# Tuning a minibinder against HipA

The target is the bacterial serine/threonine-protein kinase HipA, possibly just one domain of it: MRRCEVYLHGIRAGMLTEEDNGEYTFTYDSSYLEKEDYPSVSLTLPLREEPYRSTVLFPFFFNMLSEGENRKLQSQLLHIDAEDDFGILLATARYDTIGAVTIKPVLP

The starting design is a 70-residue minibinder: QRFDSEYFFRELQRNFRRAEETGSEEDREIYREALRTFLRAGGRPTEEMADFFANRDWFDFDRFVARVLQ

Predicted starting complex, target first:
């Protein structure tokens, strides 16, 4: 199981988790949901209490990843399988904010 | 719940560019569903949005917006 914290405009919005079976869960923090002023992380992940589940990386996060030759280069430089979407997300999000969203890996 | 139009416009642009780059129906549908969600949440198109999303073979922005808001 690998996890990251998801921040929007510097405020922790929730947790993105890759389960051991390769399924993804995204859950908004209850404290984030209680604030009237905070937007959803994505148009495809509206605010709700119930966890989101998917067999593939959610489109919002998948679309943050490089594609084509840049992805192959990242995979080689990072020593991460080119098919490991979540691994690449965790490795590339350590350095940069993307569209006001920041990803912070949760270390064991 | 705050609606951040500029933030969501950037997400719509990213989805739209991805749909243009891949040409896949899956990516086009991701964009359409995101735009539908934007409009249903109270978002309204700006002139900049209309200009950015206009003039595509696979998507009629004005017609889509009119249909959703109907």
């Amino acid at each position: 199981m690998r996890r990251c914290e998801v921040y929007l405009h510097g405020i922790r919005a929730g947790m993105l988790t890759e389960e051991d079976n390769g399924e993804y869960t995204f859950t908004y923090d209850s404290s984030y949901l209680e604030k009237e002023d905070y937007p959803s992380v994505s148009l495809t992940l509206p605010l709700r209490e119930e966890p989101y589940r998917s067999t593939v990386l959610f489109p919002f996060f998948f679309n943050m990843l490089s594609e084509g030759e840049n992805r192959k280069l990242q995979s080689q430089l990072l020593h991460i399988d080119a098919e490991d979407d979540f691994g690449i997300l965790l490795a590339t999000a350590r350095y940069d904010t993307i569209g006001a969203v920041t990803i912070k890996p949760v270390l064991p | 719940q705050r609606f951040d139009s500029e933030y969501f416009f950037r997400e719509l642009q990213r989805n739209f560019r991805r749909a243009e780059e891949t040409g896949s129906e899956e990516d086009r549908e991701i964009y359409r569903e995101a735009l539908r969600t934007f409009l249903r949440a109270g978002g309204r198109p700006t002139e900049e949005m209309a200009d950015f999303f206009a003039n595509r073979d696979w998507f009629d922005f004005d017609r889509f917006v009119a249909r959703v808001l109907q």

The site centers on a target loop running from K35 to L47, flanked by helical residues P59 to N63 and strand residues L8 and V101. The binder meets it with its N-terminal loop and first two helices.

All structures and outcomes here come from computation, so they are plausible predictions that no experiment has checked. Each round mutates the working design, meaning the best binder so far, and is judged against it.

## Round 1: Y7S/R14V

The Y7S/R14V variant's predicted affinity is lower than the starting design's. In helix 1, binder Y7 lies against target L8, V41, A100 and V101 and hydrogen-bonds to the V41 backbone, while binder R14 touches target N63. The variant has no reliable placement, and either shortened side chain could be responsible.

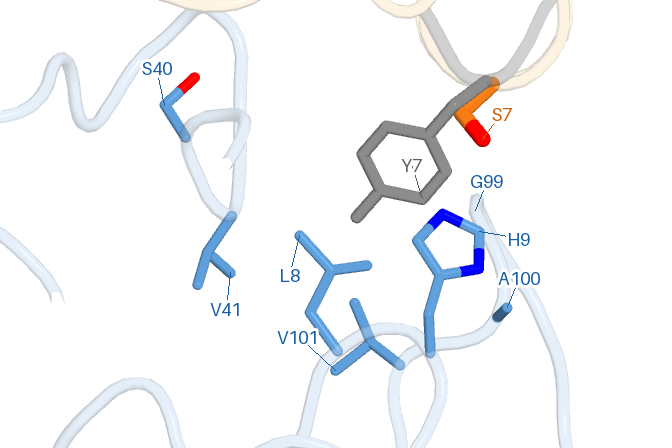
Y7S near target L8, V41 and V101, with the old side chain gray, the new one orange and the target blue. Dashes in these pictures mark polar contacts in a single prediction; the text counts only contacts that most of the models share.

## Round 2: F8Y

Computationally, the binder carrying F8Y binds more favorably than the working design. This helix 1 phenylalanine rests on target P39 and L43. Tyrosine keeps the L43 contact and hydrogen-bonds to target S40, including its backbone, so the added hydroxyl probably explains the gain. F8Y is carried forward.

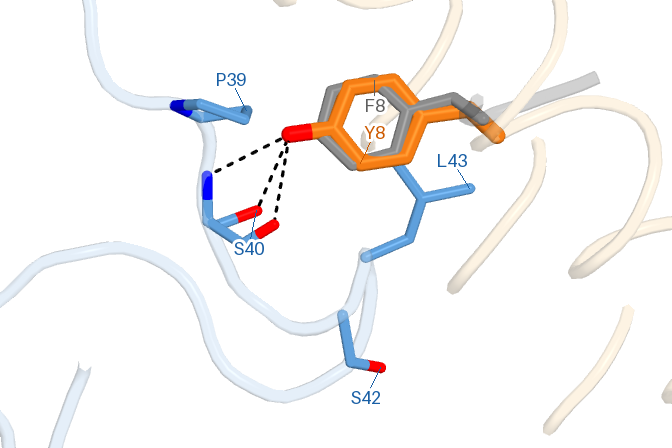
F8Y beside target P39, S40 and L43.

## Round 3: N15Y

N15Y presumably makes the binder superior to the working design in modelled binding. The helix 1 asparagine hydrogen-bonds to target N63. Tyrosine instead bonds to target S42 and lays its ring against T44, F60 and N63, likely burying more surface while retaining a polar anchor. N15Y is kept.

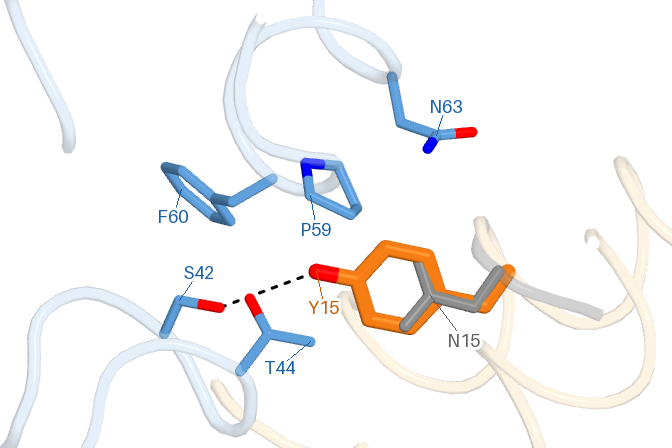
N15Y among target S42, T44, F60 and N63.

## Round 4: A41Q

For A41Q, we'd expect binding on par with the working design's. The helix 2 alanine has no lasting target contact, and glutamine only grazes target L43 and P46, suggesting a peripheral position. Alanine stays.

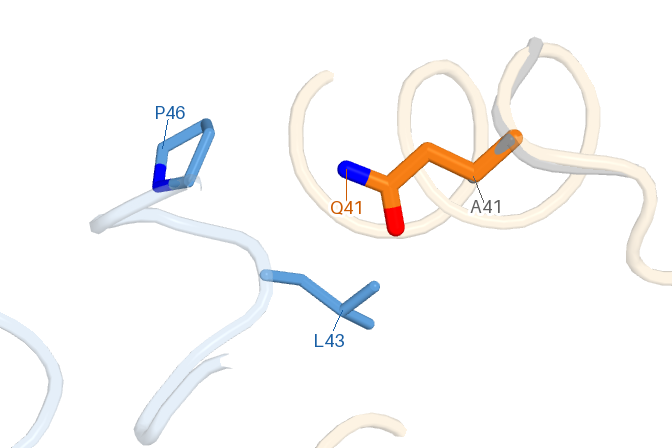
A41Q near target L43 and P46.

## Round 5: E11N

With E11N included, the binder is predicted to underperform the working design badly. Binder E11, in helix 1, fits against target S42, L43 and F60, hydrogen-bonding to S42 and the L43 backbone. Asparagine is shorter and neutral, so it may be unable to reproduce those bonds, and the variant finds no convincing fit.

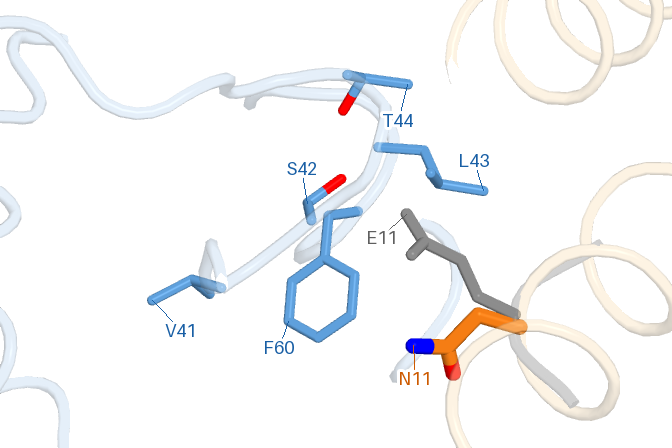
E11N overlaid on the earlier design's pose, by target S42, L43 and F60.

## Round 6: Y7V/T37W

Y7V/T37W seems to leave computed affinity far below the working design's. It removes the binder's Y7 ring and hydroxyl from beside target V41, and adds bulk where helix 2's T37 meets target L43. The resulting complex is too uncertain to separate lost contacts from crowding.

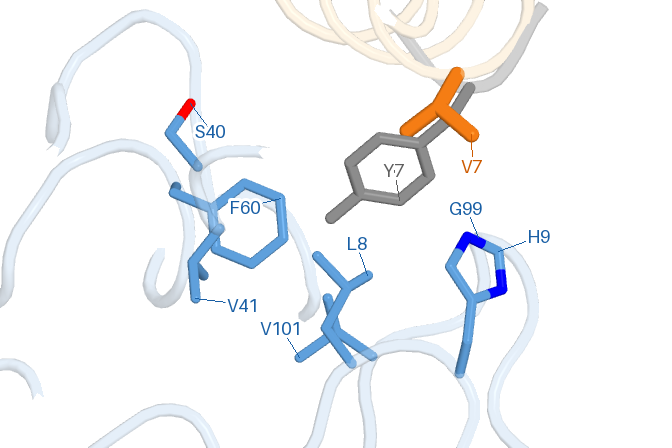
Y7V near target L8, V41, G99 and V101.

## Round 7: Y8V/I30Y

In the calculations, Y8V/I30Y binds much less favorably than the working design. Binder V8 loses the hydrogen bonds to target S40 and scarcely reaches L43. In helix 2, Y30 keeps isoleucine's contact with target P59 and adds a hydrogen bond to T44. The loss at position 8 plausibly dominates, though neither mutation is tested alone.

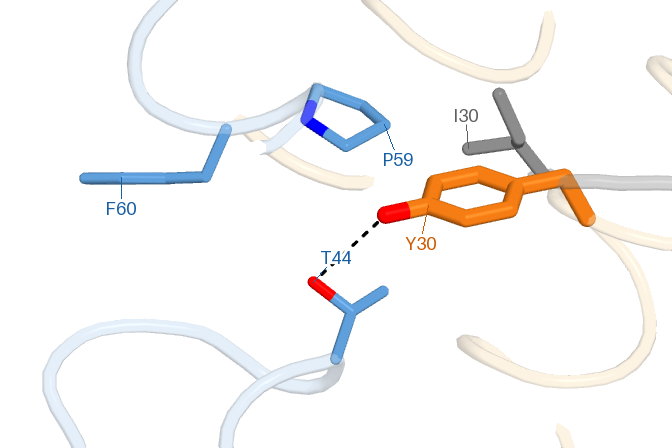
I30Y beside target T44, P59 and F60.

## Round 8: I30A

I30A makes the binder far inferior to the working design in predicted binding. Isoleucine offers a nonpolar surface to the ring of target P59, and with alanine the binder cannot be placed reliably. The larger side chain may both cover the proline and help seat helix 2.

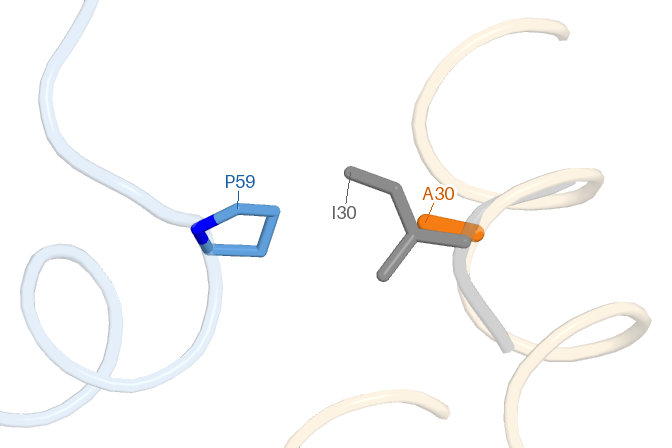
I30A superimposed on the earlier design's pose, next to target P59.

## Round 9: E11F/L12V

We'd expect E11F/L12V to bind much more weakly than the working design. Phenylalanine cannot form glutamate's hydrogen bonds to the target loop, and valine shortens a helix 1 side chain that leans on target L43. No dependable arrangement emerges, and both changes may contribute.

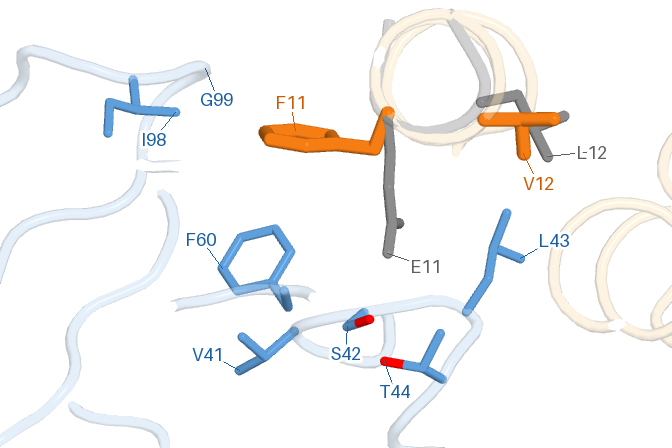
E11F/L12V laid over the earlier design's pose, near target S42, L43 and F60.

## Round 10: E11S

As long as it carries E11S, the binder is expected to trail the working design by a wide margin. Its position on the target becomes uncertain. Serine can hydrogen-bond, but it is uncharged and probably too short to reach target S42 and the L43 backbone.

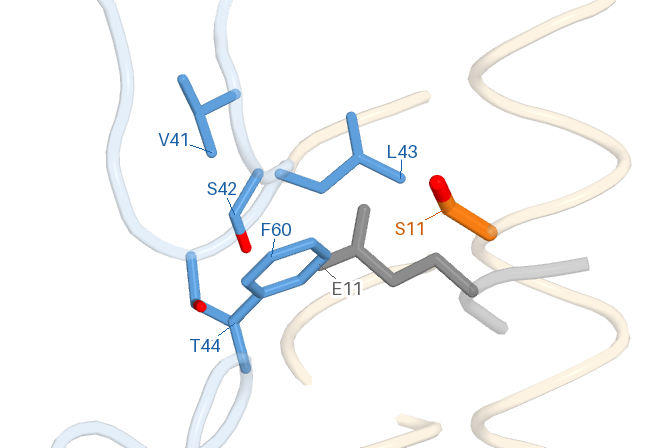
E11S with target S42, L43 and F60.

## Round 11: Q1S/E21R

The modelled affinity of Q1S/E21R appears higher than the working design's. Neither original residue holds a steady target contact at this stage. Binder S1 only brushes target D37 and Y38, while R21, in helix 1, forms a salt bridge with target E67. Binder R2 also gains contacts with target E36, Y38 and the K35 backbone.

Replacing a negative charge with a positive one near E67 is an appealing explanation, but the N-terminal changes could matter too. Both mutations are carried forward.

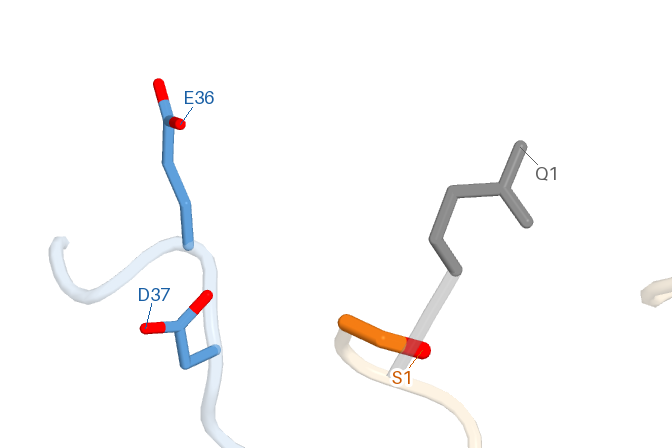
Q1S near target E36 and D37.

## Round 12: R2Y/L12Y

Computationally, R2Y/L12Y binds far less favorably than the working design. Binder R2 hydrogen-bonds to the backbone of target K35 and Y38 and lies along acidic E36 and D37. Tyrosine gives up that complementary charge, while binder Y12 may crowd target L43. Without a trustworthy model of the complex, both ideas remain guesses.

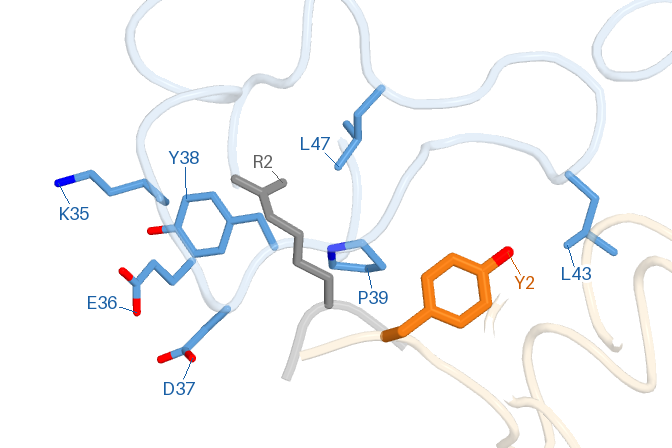
R2Y placed on the earlier design's pose, alongside target K35, E36, D37 and Y38.

## Round 13: E11Y

For predicted binding, E11Y leaves the binder greatly inferior to the working design. No clear binding mode survives. Tyrosine has a hydroxyl, but its rigid ring presumably cannot put it where glutamate meets target S42 and the L43 backbone.

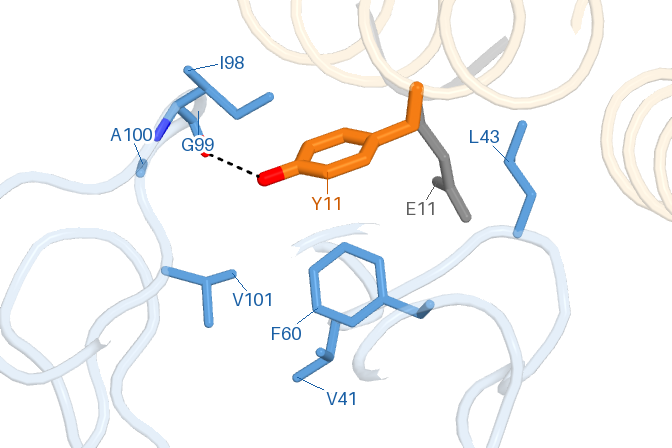
E11Y among target V41, L43, F60 and I98.

## Round 14: E11L/R18K

For E11L/R18K, we'd expect far weaker binding than the working design's. Leucine has no polar group to offer target S42. Binder R18, in helix 1, touches target F62 and forms a salt bridge with E67, and lysine at least keeps the charge. That makes E11L the likelier cause, though the variant's contacts are unresolved.

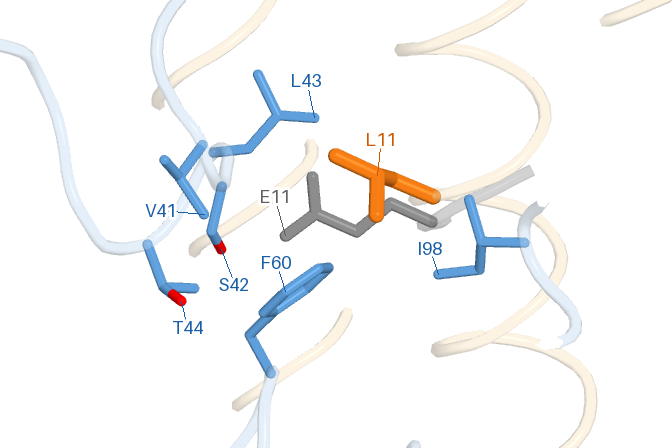
E11L beside target S42, L43 and F60.

## Round 15: Y7V

With Y7V alone, the binder is predicted to fall far behind the working design. Tyrosine spans target L8, V41, F60, G99 and V101, whereas valine merely skims target H9 and G99 and loses the V41 backbone bond. This loss could account for round 6 without any harm from T37W.

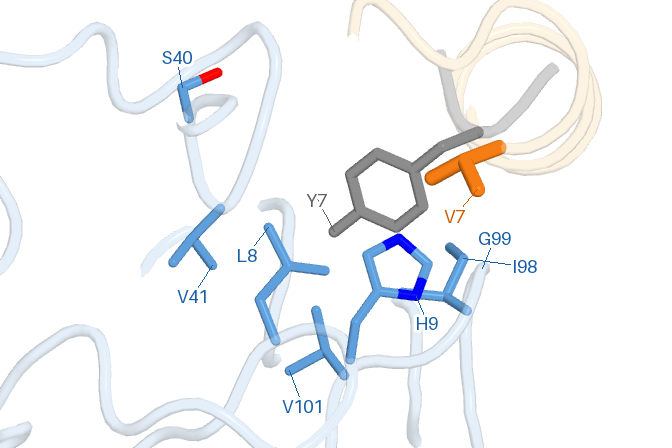
Y7V facing target L8, H9, V41 and G99.

## Round 16: Y7Q/E11R

The computed affinity of Y7Q/E11R looks much lower than the working design's. Glutamine removes the aromatic ring beside target V41, and arginine puts a longer, positive side chain where glutamate accepts hydrogen bonds from the target loop. Either could explain why the variant has no settled position.

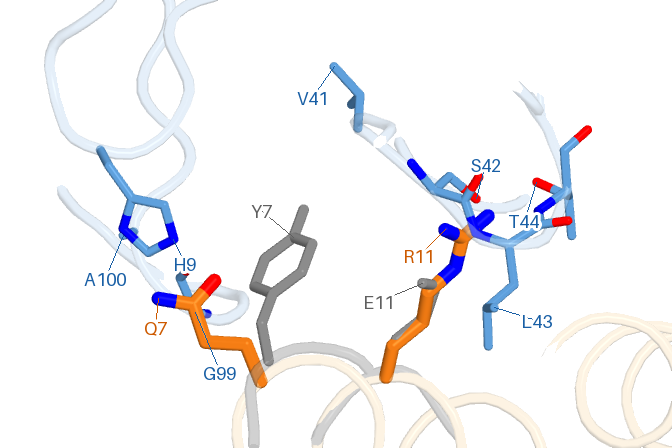
Y7Q/E11R overlaid on the earlier design's pose, near target V41, S42 and L43.

## Round 17: Y8I/E11W

In the model, Y8I/E11W binds far less well than the working design. Isoleucine lacks the hydroxyl that engages target S40, and bulky tryptophan is an unlikely substitute for glutamate at target S42 and L43. The bound geometry is uncertain, as is each mutation's share of the loss.

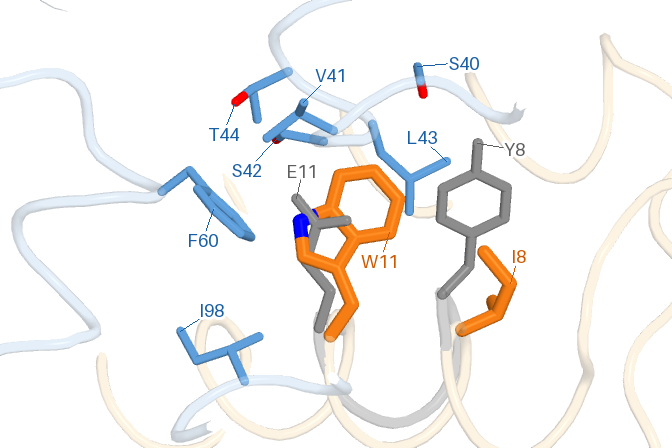
Y8I/E11W superimposed on the earlier design's pose, by target S40, S42 and L43.

## Round 18: Y7L

Y7L presumably makes the binder inferior to the working design in computed binding. Leucine retains contact with target L8 and G99 but loses V41, F60 and V101, and binder Y15 loses its bond to target S42. Partial packing may soften the loss relative to valine, although size alone cannot explain the similarly moderate drop with serine in round 1's different background.

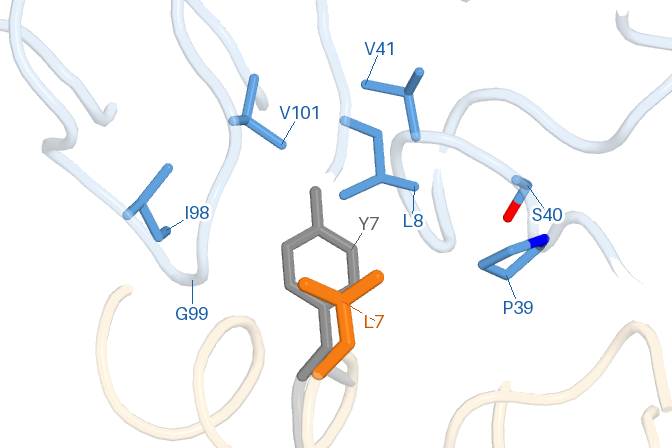
Y7L near target L8, V41 and G99.

## Round 19: T37L

We'd expect T37L to bind about as well as the working design. This helix 2 position trades contact with target L43 for T44. Elsewhere, binder R2 and R18 gain hydrogen bonds to the target backbone, while binder D4 loses its bond to target H9 and some packing disappears. The changes seem to cancel, and threonine stays.

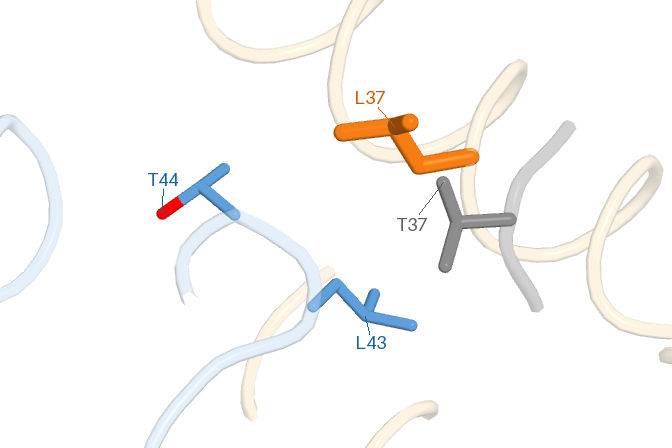
T37L beside target L43 and T44.

## What this target wants

The best design comes from round 11. It carries Q1S/F8Y/N15Y/E21R and is predicted to bind far better than the start.

Its sequence is: SRFDSEYYFRELQRYFRRAERTGSEEDREIYREALRTFLRAGGRPTEEMADFFANRDWFDFDRFVARVLQ

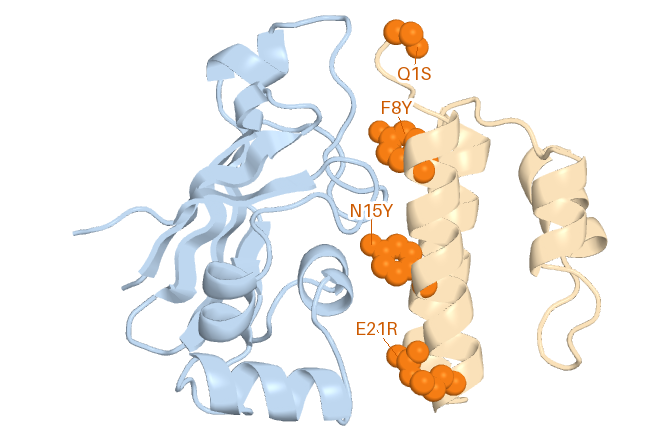
The final complex, with the target pale blue, the binder pale orange and the Q1S/F8Y/N15Y/E21R side chains as orange spheres.

The predictions favor a first helix that combines packing with hydrogen bonds to the target's S40 to L43 stretch. Binder position 11 wants glutamate, as every variant replacing it fares much worse. Tyrosine is preferred at binder positions 7, 8 and 15, where the rings pack and the hydroxyls can reach target V41, S40 and S42, respectively.

Around that core, the favored binder keeps I30 against target P59 and L12 against target L43. It also places R2 by target E36 and D37, and R18 and R21 by target E67, though the evidence for L12 and these arginines comes from paired mutations. Binder positions 37 and 41 tolerate leucine and glutamine, respectively, without benefit.

The predictions argue against replacing the binder's E11, giving up its tyrosines at 7 and 8, or trimming I30 to alanine.